Biochemist: The target is a GNAT family acetyltransferase from Parascardovia denticolens.

Target sequence: MTDSGKDLREDQGGPSSSVDSFALPFDRLTARQVYEILKARALVFSVEQGIHYLDMDDVDYSACHVFLADRLGEVLAYGRLYRQEGDEPGVIRMGRVLTVRHGRGLGRRLMEVILMIAKKKMGARTIVLDAQKSAIGFYQVFGFSIKSGEFLEAGIIHQVMEKDLSMMDD

Starting binder: NSSGSGGSPNEIEIRPRFIARTRDGEIIPINLRFWVPRSALRNHDEILRKFEEKLRRYNLSEAEIRRLVELEREILRKLN

Here is the predicted structure of the unmutated complex.
Amino acid sequence: MTDSGKDLREDQGGPSSSVDSFALPFDRLTARQVYEILKARALVFSVEQGIHYLDMDDVDYSACHVFLADRLGEVLAYGRLYRQEGDEPGVIRMGRVLTVRHGRGLGRRLMEVILMIAKKKMGARTIVLDAQKSAIGFYQVFGFSIKSGEFLEAGIIHQVMEKDLSMMDD
Amino acid sequence: NSSGSGGSPNEIEIRPRFIARTRDGEIIPINLRFWVPRSALRNHDEILRKFEEKLRRYNLSEAEIRRLVELEREILRKLN
């Protein structure tokens, strides 16, 4: 039995229209940006999802950090792009994808920035992620396809997904 | 065929990830991978038994093993 919620989708008084996108390597992040990124990751993965593993895994040092922030510098959506040892040079991995606020198109806007950065800045031909089962449909909208069987990590079913970026020629 | 997942269609790979303290006081990562029948997603006992078995190959106290098994049990209880 579900509650009958009212989803009014009102834009009362307008939230700040100034949401900026960033794509920065670790050594170009300000101390405040590092804090806000880690705060957003802790809020979503530790607090909301209850994931009990060390979120900071040193991949952050070599990653490109892609995020949306408001005028106060608070991170609203985030993902990281990195190369993994042993992968072909054209393969870029995506991880730690989150939105702090649901709705409002933030996930779509984040993905558009991620795909542009991966292709045009990092030279990716293929972008790969371990997708949580609940997000597979979201990634399929962006042209990702399933490439593995299911696996259980941190209590959540995942599948590897890939997107071929050569189909997005400039 | 090989998409990097391996295993039979009626099995699922389990990837527990934790930080543990050894009997010597060293902090080490625990990143395990093992296969179980998919039916083990319902009552979890086989997952927890295999997890504990693999933990015993590390230099961990009984208290630390118990702590990690209980953390994995809590994680599995949230499985949707």

All structures and binding effects here are computed predictions, not measurements.

Does the mutant with serine 5 to asparagine, isoleucine 12 to threonine and glutamate 74 to methionine bind better than the starting design?

Structural biologist: No, it's predicted to bind more poorly, so the start remains the working design. Binder Ile12 rests against target Glu150 and Phe151, whereas threonine hydrogen-bonds to the Glu150 backbone. Binder Arg38 also loses its salt bridge to target Glu150, while binder Arg15 gains one to target Glu153. Positions 5 and 74 make no lasting contact, so lost nonpolar packing is a plausible cause.

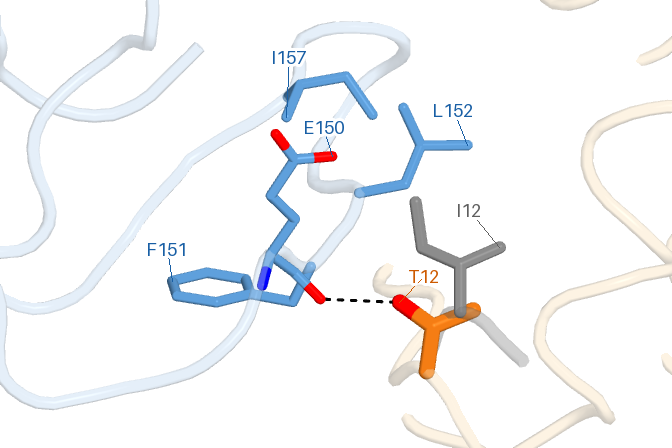
Isoleucine 12 to threonine, with the old side chain gray, the new one orange, and target Glu150, Phe151, Leu152 and Ile157 blue. Throughout, dashed lines are the polar contacts of just the one model drawn; the text follows the consensus of the predictions, so the two can differ.

Biochemist: Any binding benefit from asparagine 1 to serine with serine 3 to aspartate?

Structural biologist: No predicted benefit and no harm, and neither is kept. Both sit in the binder's opening loop, without a stable hold on the target before or after.

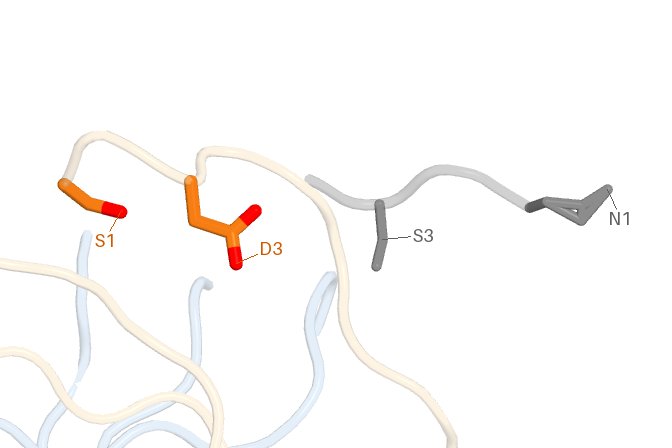
Asparagine 1 to serine and serine 3 to aspartate, with the old binder overlaid on the new pose and no target residue near enough to draw.

Biochemist: Is the arginine 38 to glutamate mutant worse at binding?

Structural biologist: No, it's modelled as equivalent, and arginine stays. This position in the binder's first helix loses its salt bridge to target Glu150. Binder Arg15 gains a salt bridge to target Glu153 and a backbone hydrogen bond with target Ala154, which may compensate.

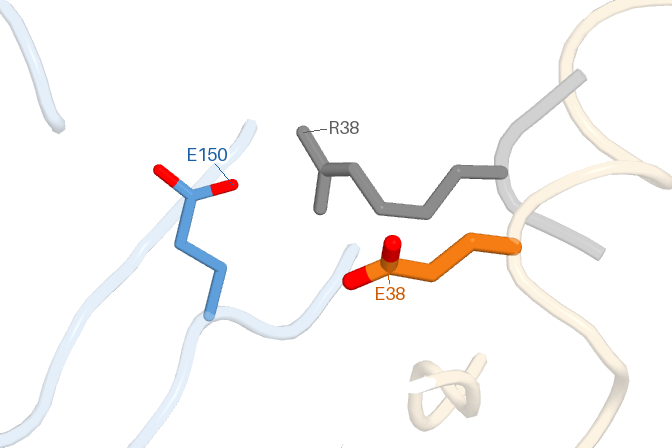
Arginine 38 to glutamate beside target Glu150.

Biochemist: Do isoleucine 19 to valine, isoleucine 75 to leucine and leucine 79 to valine make a better binder?

Structural biologist: Yes, it's predicted to be better, and becomes the working design. On the binder's first strand, Val19 keeps target Leu54 and adds Tyr53, while binder Phe18 meets target His52. In the third helix, Leu75 keeps target His52 but leaves Ala154, and Val79 reaches target Gly155 as well as Leu152. The reshaped nonpolar surface may fit more closely, though no single mutation can take the credit.

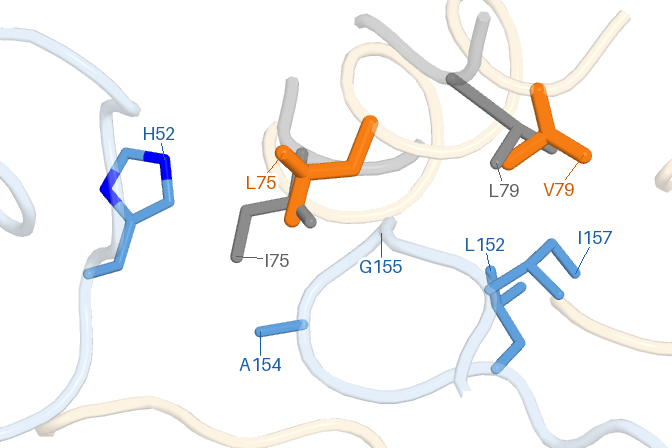
Isoleucine 75 to leucine and leucine 79 to valine near target His52, Leu152, Ala154 and Gly155.

Biochemist: Any gain from proline 16 to alanine with leucine 75 back to isoleucine?

Structural biologist: Neither gain nor harm is predicted, so the working design stands. Binder Ala16 grazes target Tyr53, and binder Ile75 regains target Ala154. Tyr53 picks up a hydrogen bond from the binder's Arg15 backbone and contact with its Phe18, but loses its Val19. Binder Arg17 also approaches the like-charged target Arg96, so the changes may cancel.

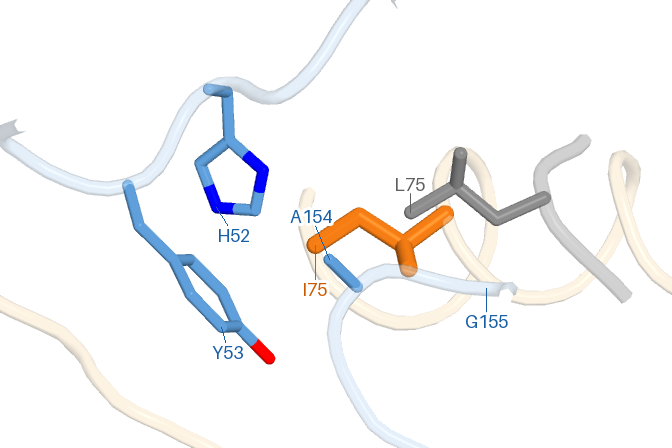
Leucine 75 to isoleucine among target His52, Tyr53, Ala154 and Gly155.

Biochemist: Is binding worse with isoleucine 14 to valine, arginine 15 to lysine and valine 19 to leucine?

Structural biologist: Yes, it's predicted to be worse, and all are dropped. Binder Val14 still touches target Leu152. Lys15 keeps arginine's charge but loses the salt bridge to target Asp130, the packing against Glu153 and the backbone bond with Ala154. Binder Leu19 loses target Tyr53. Arginine's longer reach and broad charged tip may matter, but its mutation isn't isolated here.

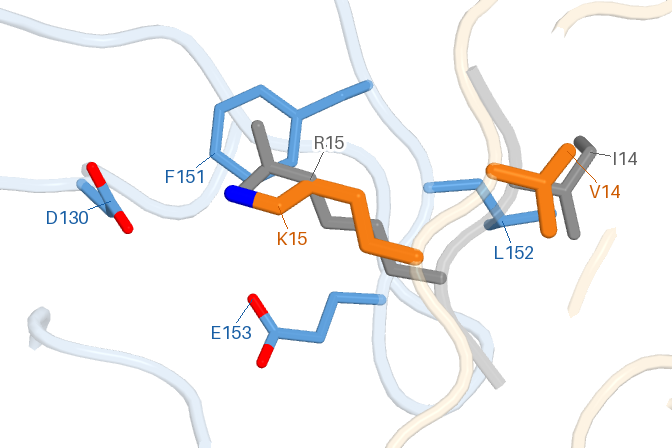
Arginine 15 to lysine and isoleucine 14 to valine with target Asp130, Phe151, Leu152 and Glu153.

Biochemist: Is the version with arginine 38 to phenylalanine and leucine 75 to serine a better binder?

Structural biologist: No, it's a poorer one in the predictions, and is set aside. Binder Phe38 only brushes target Glu150, without the salt bridge. Leu75 lies against target His52, which the small, polar serine scarcely reaches. Binder Lys78 gains hydrogen bonds to the target backbone at Gly50 and Ala154, apparently too little to offset those losses.

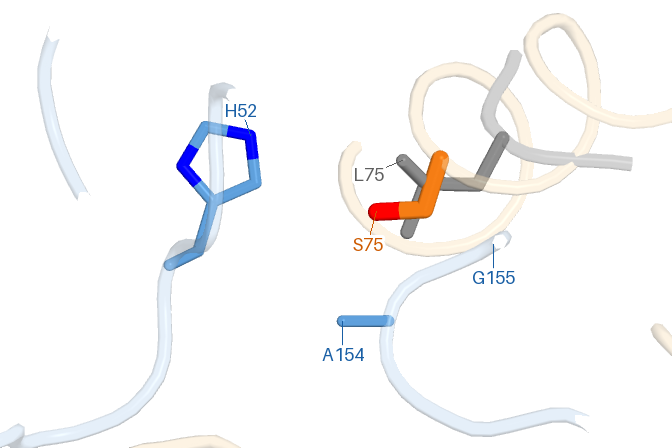
Leucine 75 to serine near target His52, Ala154 and Gly155.

Biochemist: Any binding benefit from proline 29 to phenylalanine?

Structural biologist: None. It's a predicted liability, so proline stays. Unlike proline, the ring reaches from the binder's second strand to target Leu54, but the binder shifts. Its Phe18 loses target His52, its Val19 loses target Tyr53, and its Arg17 nears target Arg96. The new contact seems to cost more than it brings.

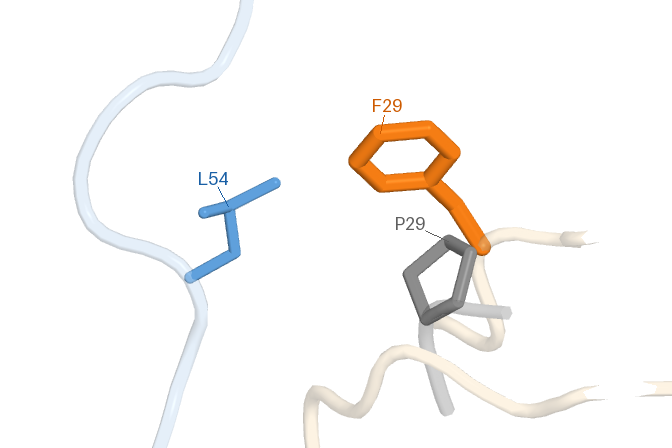
Proline 29 to phenylalanine beside target Leu54.

Biochemist: Is the mutant with glutamate 13 to glutamine and arginine 38 to tyrosine worse at binding?

Structural biologist: No, it's predicted to be better, and both join the working design. Binder Gln13 retains the backbone pairing with target Leu152, while Tyr38 replaces the salt bridge to target Glu150 with a hydrogen bond. Binder Leu75 also picks up target Ala154. Removing a negative charge near an acidic stretch of the target may help, though tyrosine could contribute too.

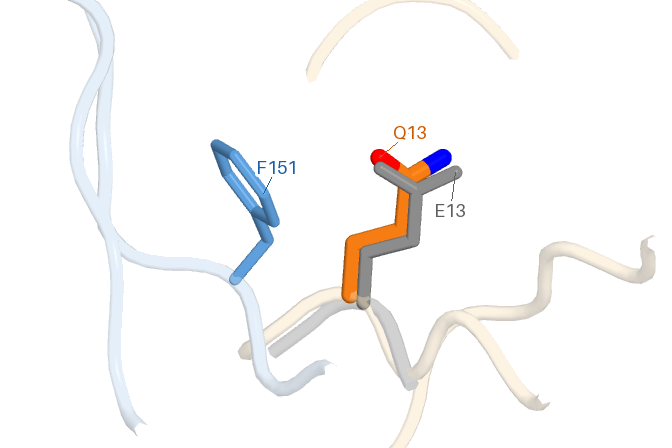
Glutamate 13 to glutamine beside target Phe151.

Biochemist: Does glutamine 13 back to glutamate, with lysine 78 to valine, give a better binder?

Structural biologist: No, predicted binding is far poorer, and neither is kept. Binder Glu13 preserves the backbone pairing and adds contact with target Phe151. Binder Lys78 skims target Gln49, Ala154 and Gly155, while valine skims only Gly155. These small changes hardly explain the drop, but both mutations make the binder more negative, which may suit this acidic site badly.

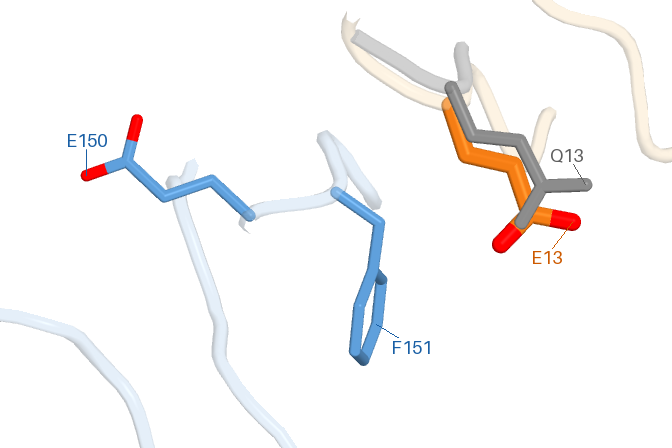
Glutamine 13 to glutamate near target Glu150 and Phe151.

Biochemist: Any benefit from proline 16 to valine?

Structural biologist: Yes, a predicted benefit, and it's carried forward. Proline has no lasting contact and valine only grazes target Tyr53, but that tyrosine now meets binder Phe18 and Leu75 and hydrogen-bonds to the binder's Arg15 backbone. Valine suits strands and may settle its neighbours. Alanine brings some of the same contacts without a gain, though it favours strands less and comes with another mutation.

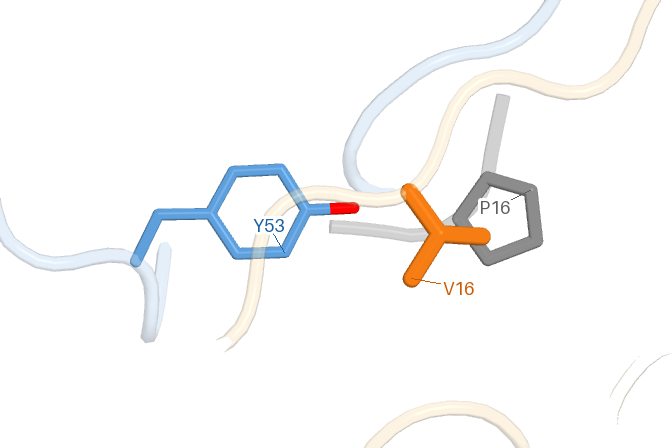
Proline 16 to valine beside target Tyr53.

Biochemist: Is the glutamate 72 to arginine mutant worse than the working design?

Structural biologist: Yes, its computed binding is far worse, so glutamate stays. Glu72, in the binder's third helix, lightly touches target Tyr53, whereas arginine finds no stable partner. Tyr53 also loses its contacts with binder Arg15, Phe18 and Leu75. Glu72 may support that cluster, and extra positive charge evidently doesn't help everywhere.

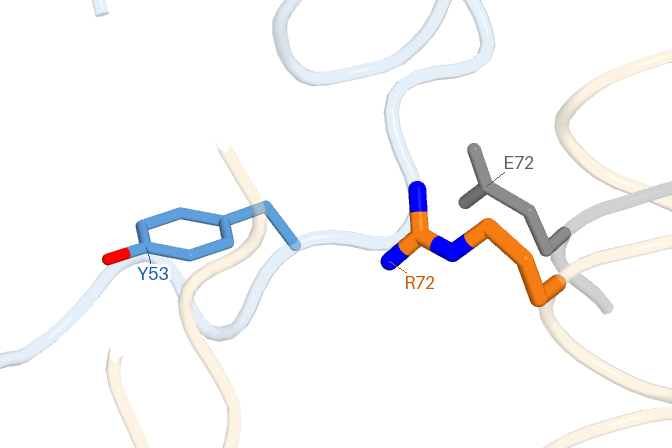
Glutamate 72 to arginine near target Tyr53.

Biochemist: Is binding better with glycine 4 to glutamate and isoleucine 12 to threonine?

Structural biologist: No, it's predicted to be much poorer, and both are discarded. Binder position 4 stays unengaged. Thr12 again trades packing against target Glu150 and Phe151 for a hydrogen bond to the Glu150 backbone, and binder Lys78 loses its bond to target Ala154. The repeat casts suspicion on threonine, although neither mutant changes it alone.

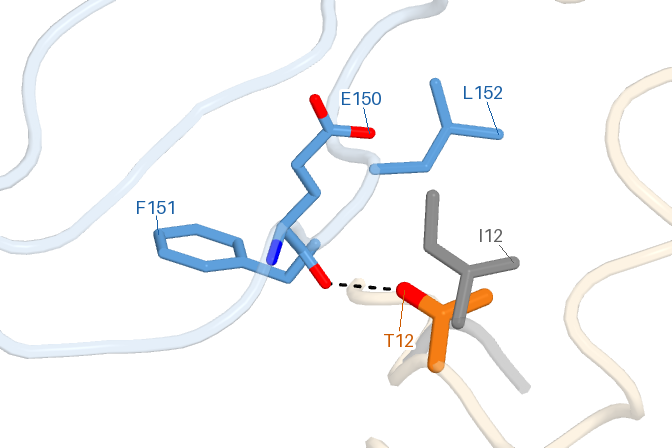
Isoleucine 12 to threonine with target Glu150, Phe151 and Leu152.

Biochemist: Any gain from isoleucine 12 to leucine with valine 16 to tyrosine?

Structural biologist: None. The pair is a large predicted liability and isn't kept. Binder Leu12 adds target Leu152 and Ile157 to its contacts, while Tyr16 just brushes target Tyr53 and Glu153. Binder Arg15 loses its bonds to target Tyr53 and Asp130, and binder Arg17 leaves Tyr53 and takes over the Asp130 salt bridge. The bulky tyrosine may disturb the strand, but leucine could share the blame.

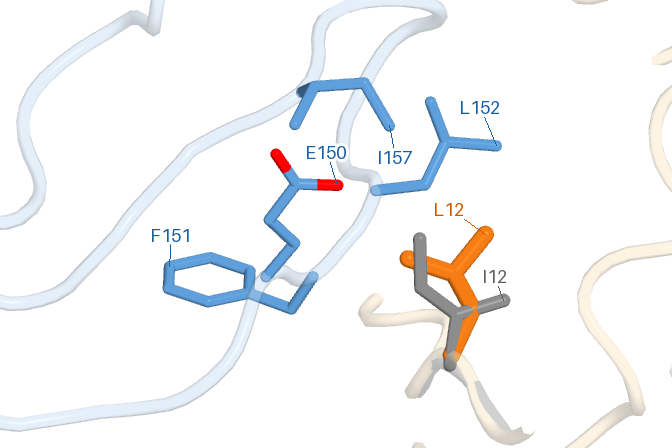
Isoleucine 12 to leucine among target Glu150, Phe151, Leu152 and Ile157.

Biochemist: Is the mutant with arginine 15 to serine and leucine 76 to threonine worse at binding?

Structural biologist: Yes, far worse by prediction, so the working design holds. Binder Ser15 keeps the backbone bonds and hydrogen-bonds to target Glu153, but loses target Asp130 and Phe151. Binder position 76 touches the target only lightly either way. Together with the lysine mutant, this suggests that arginine's side chain matters.

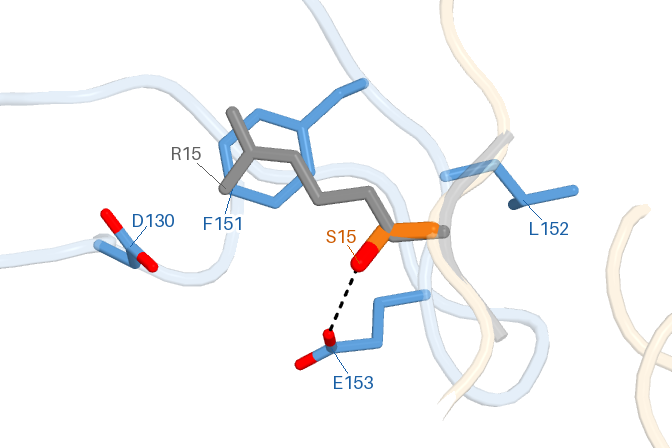
Arginine 15 to serine with target Asp130, Phe151, Leu152 and Glu153.

Biochemist: Does valine 79 back to leucine make a better binder?

Structural biologist: No, they're predicted to be on par, and valine stays. Leucine keeps target Leu152 but loses Gly155. Binder Lys78 gives up its bond to target Gly50, while binder Leu71 gains target His52. Either nonpolar side chain seems adequate at position 79.

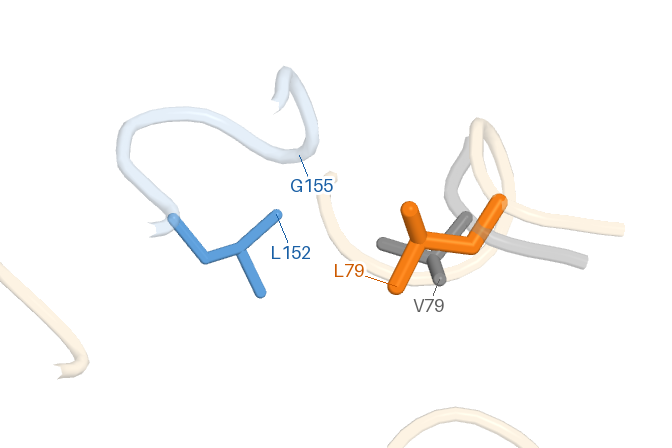
Valine 79 to leucine near target Leu152 and Gly155.

Biochemist: Any binding benefit from serine 2 to alanine?

Structural biologist: No benefit or harm is expected, so serine remains. Neither side chain engages the target steadily from this binder loop.

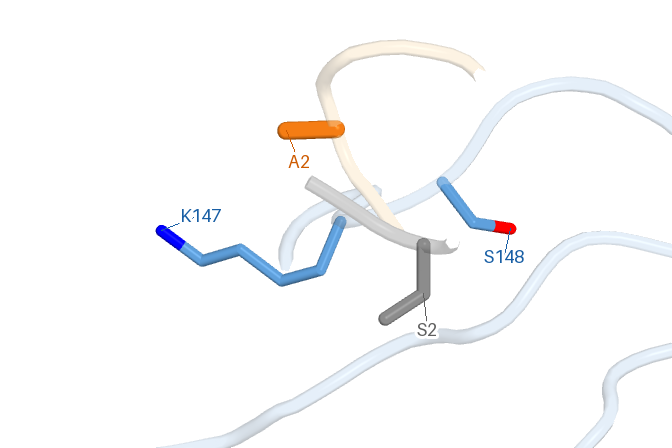
Serine 2 to alanine near target Lys147 and Ser148, with the old binder overlaid on the new pose.

Biochemist: Is the isoleucine 12 to histidine mutant worse at binding?

Structural biologist: Yes, it's modelled as far worse, and isoleucine stays. Histidine still lies against target Glu150 and Phe151 and adds Leu152, but binder Tyr38 loses its hydrogen bond to Glu150. A flat, polar ring may be a poor substitute for a branched hydrocarbon here, even when it touches more of the target.

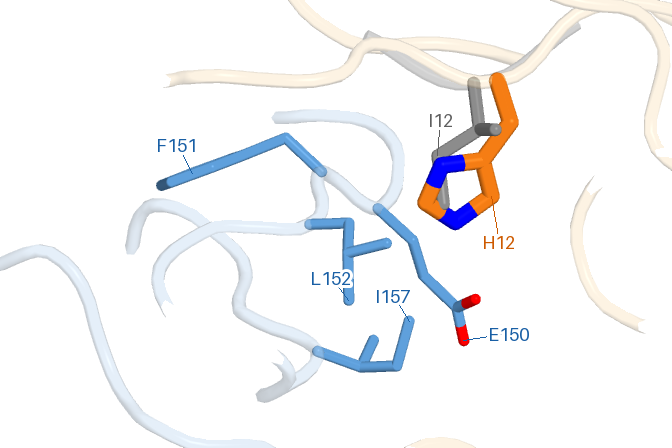
Isoleucine 12 to histidine among target Glu150, Phe151, Leu152 and Ile157.

Biochemist: Which design comes out best overall?

Structural biologist: The working design carrying glutamate 13 to glutamine, proline 16 to valine, isoleucine 19 to valine, arginine 38 to tyrosine, isoleucine 75 to leucine and leucine 79 to valine. It's predicted to bind far better than the start, with a confidently modelled interface.

Final binder: NSSGSGGSPNEIQIRVRFVARTRDGEIIPINLRFWVPYSALRNHDEILRKFEEKLRRYNLSEAEIRRLVELERELLRKVN

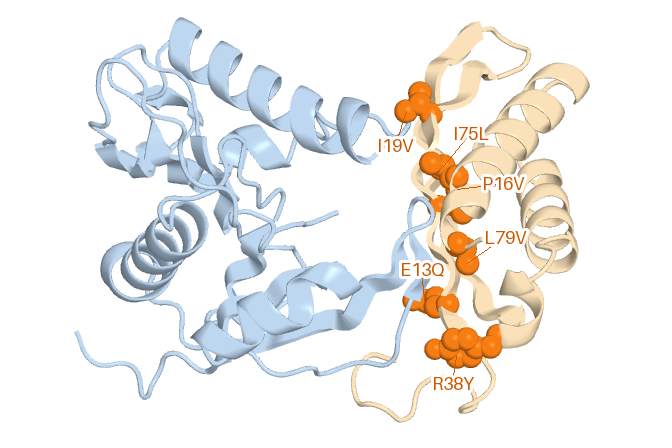
The whole final complex, with the target pale blue, the binder pale orange and the side chains that differ from the start as orange spheres.

Biochemist: What does this target want from a binder?

Structural biologist: The predictions favour a strand that pairs with the backbone of target Leu152 through binder positions 13 and 15. Along it, they favour isoleucine at 12 against target Glu150 and Phe151, probably neutral glutamine at 13, and arginine at 15 reaching target Asp130. Valine at 16 appears to help binder Phe18 and Leu75 gather around target Tyr53, while binder Val19 covers target Leu54.

From the helices, they favour leucine or isoleucine at 75 against target His52, valine or leucine at 79 against target Leu152, and glutamate at 72. Binder Tyr38 and Lys78 supply hydrogen bonds, though their separate worth is uncertain.

They argue against polar residues at 12, phenylalanine at 29 and arginine at 72. Less certainly, since these come with other mutations, they disfavour shorter side chains at 15, leucine at 12, tyrosine at 16, serine at 75 and valine at 78. A new contact seems worth little if it unsettles the existing ones around target Tyr53 and Glu150.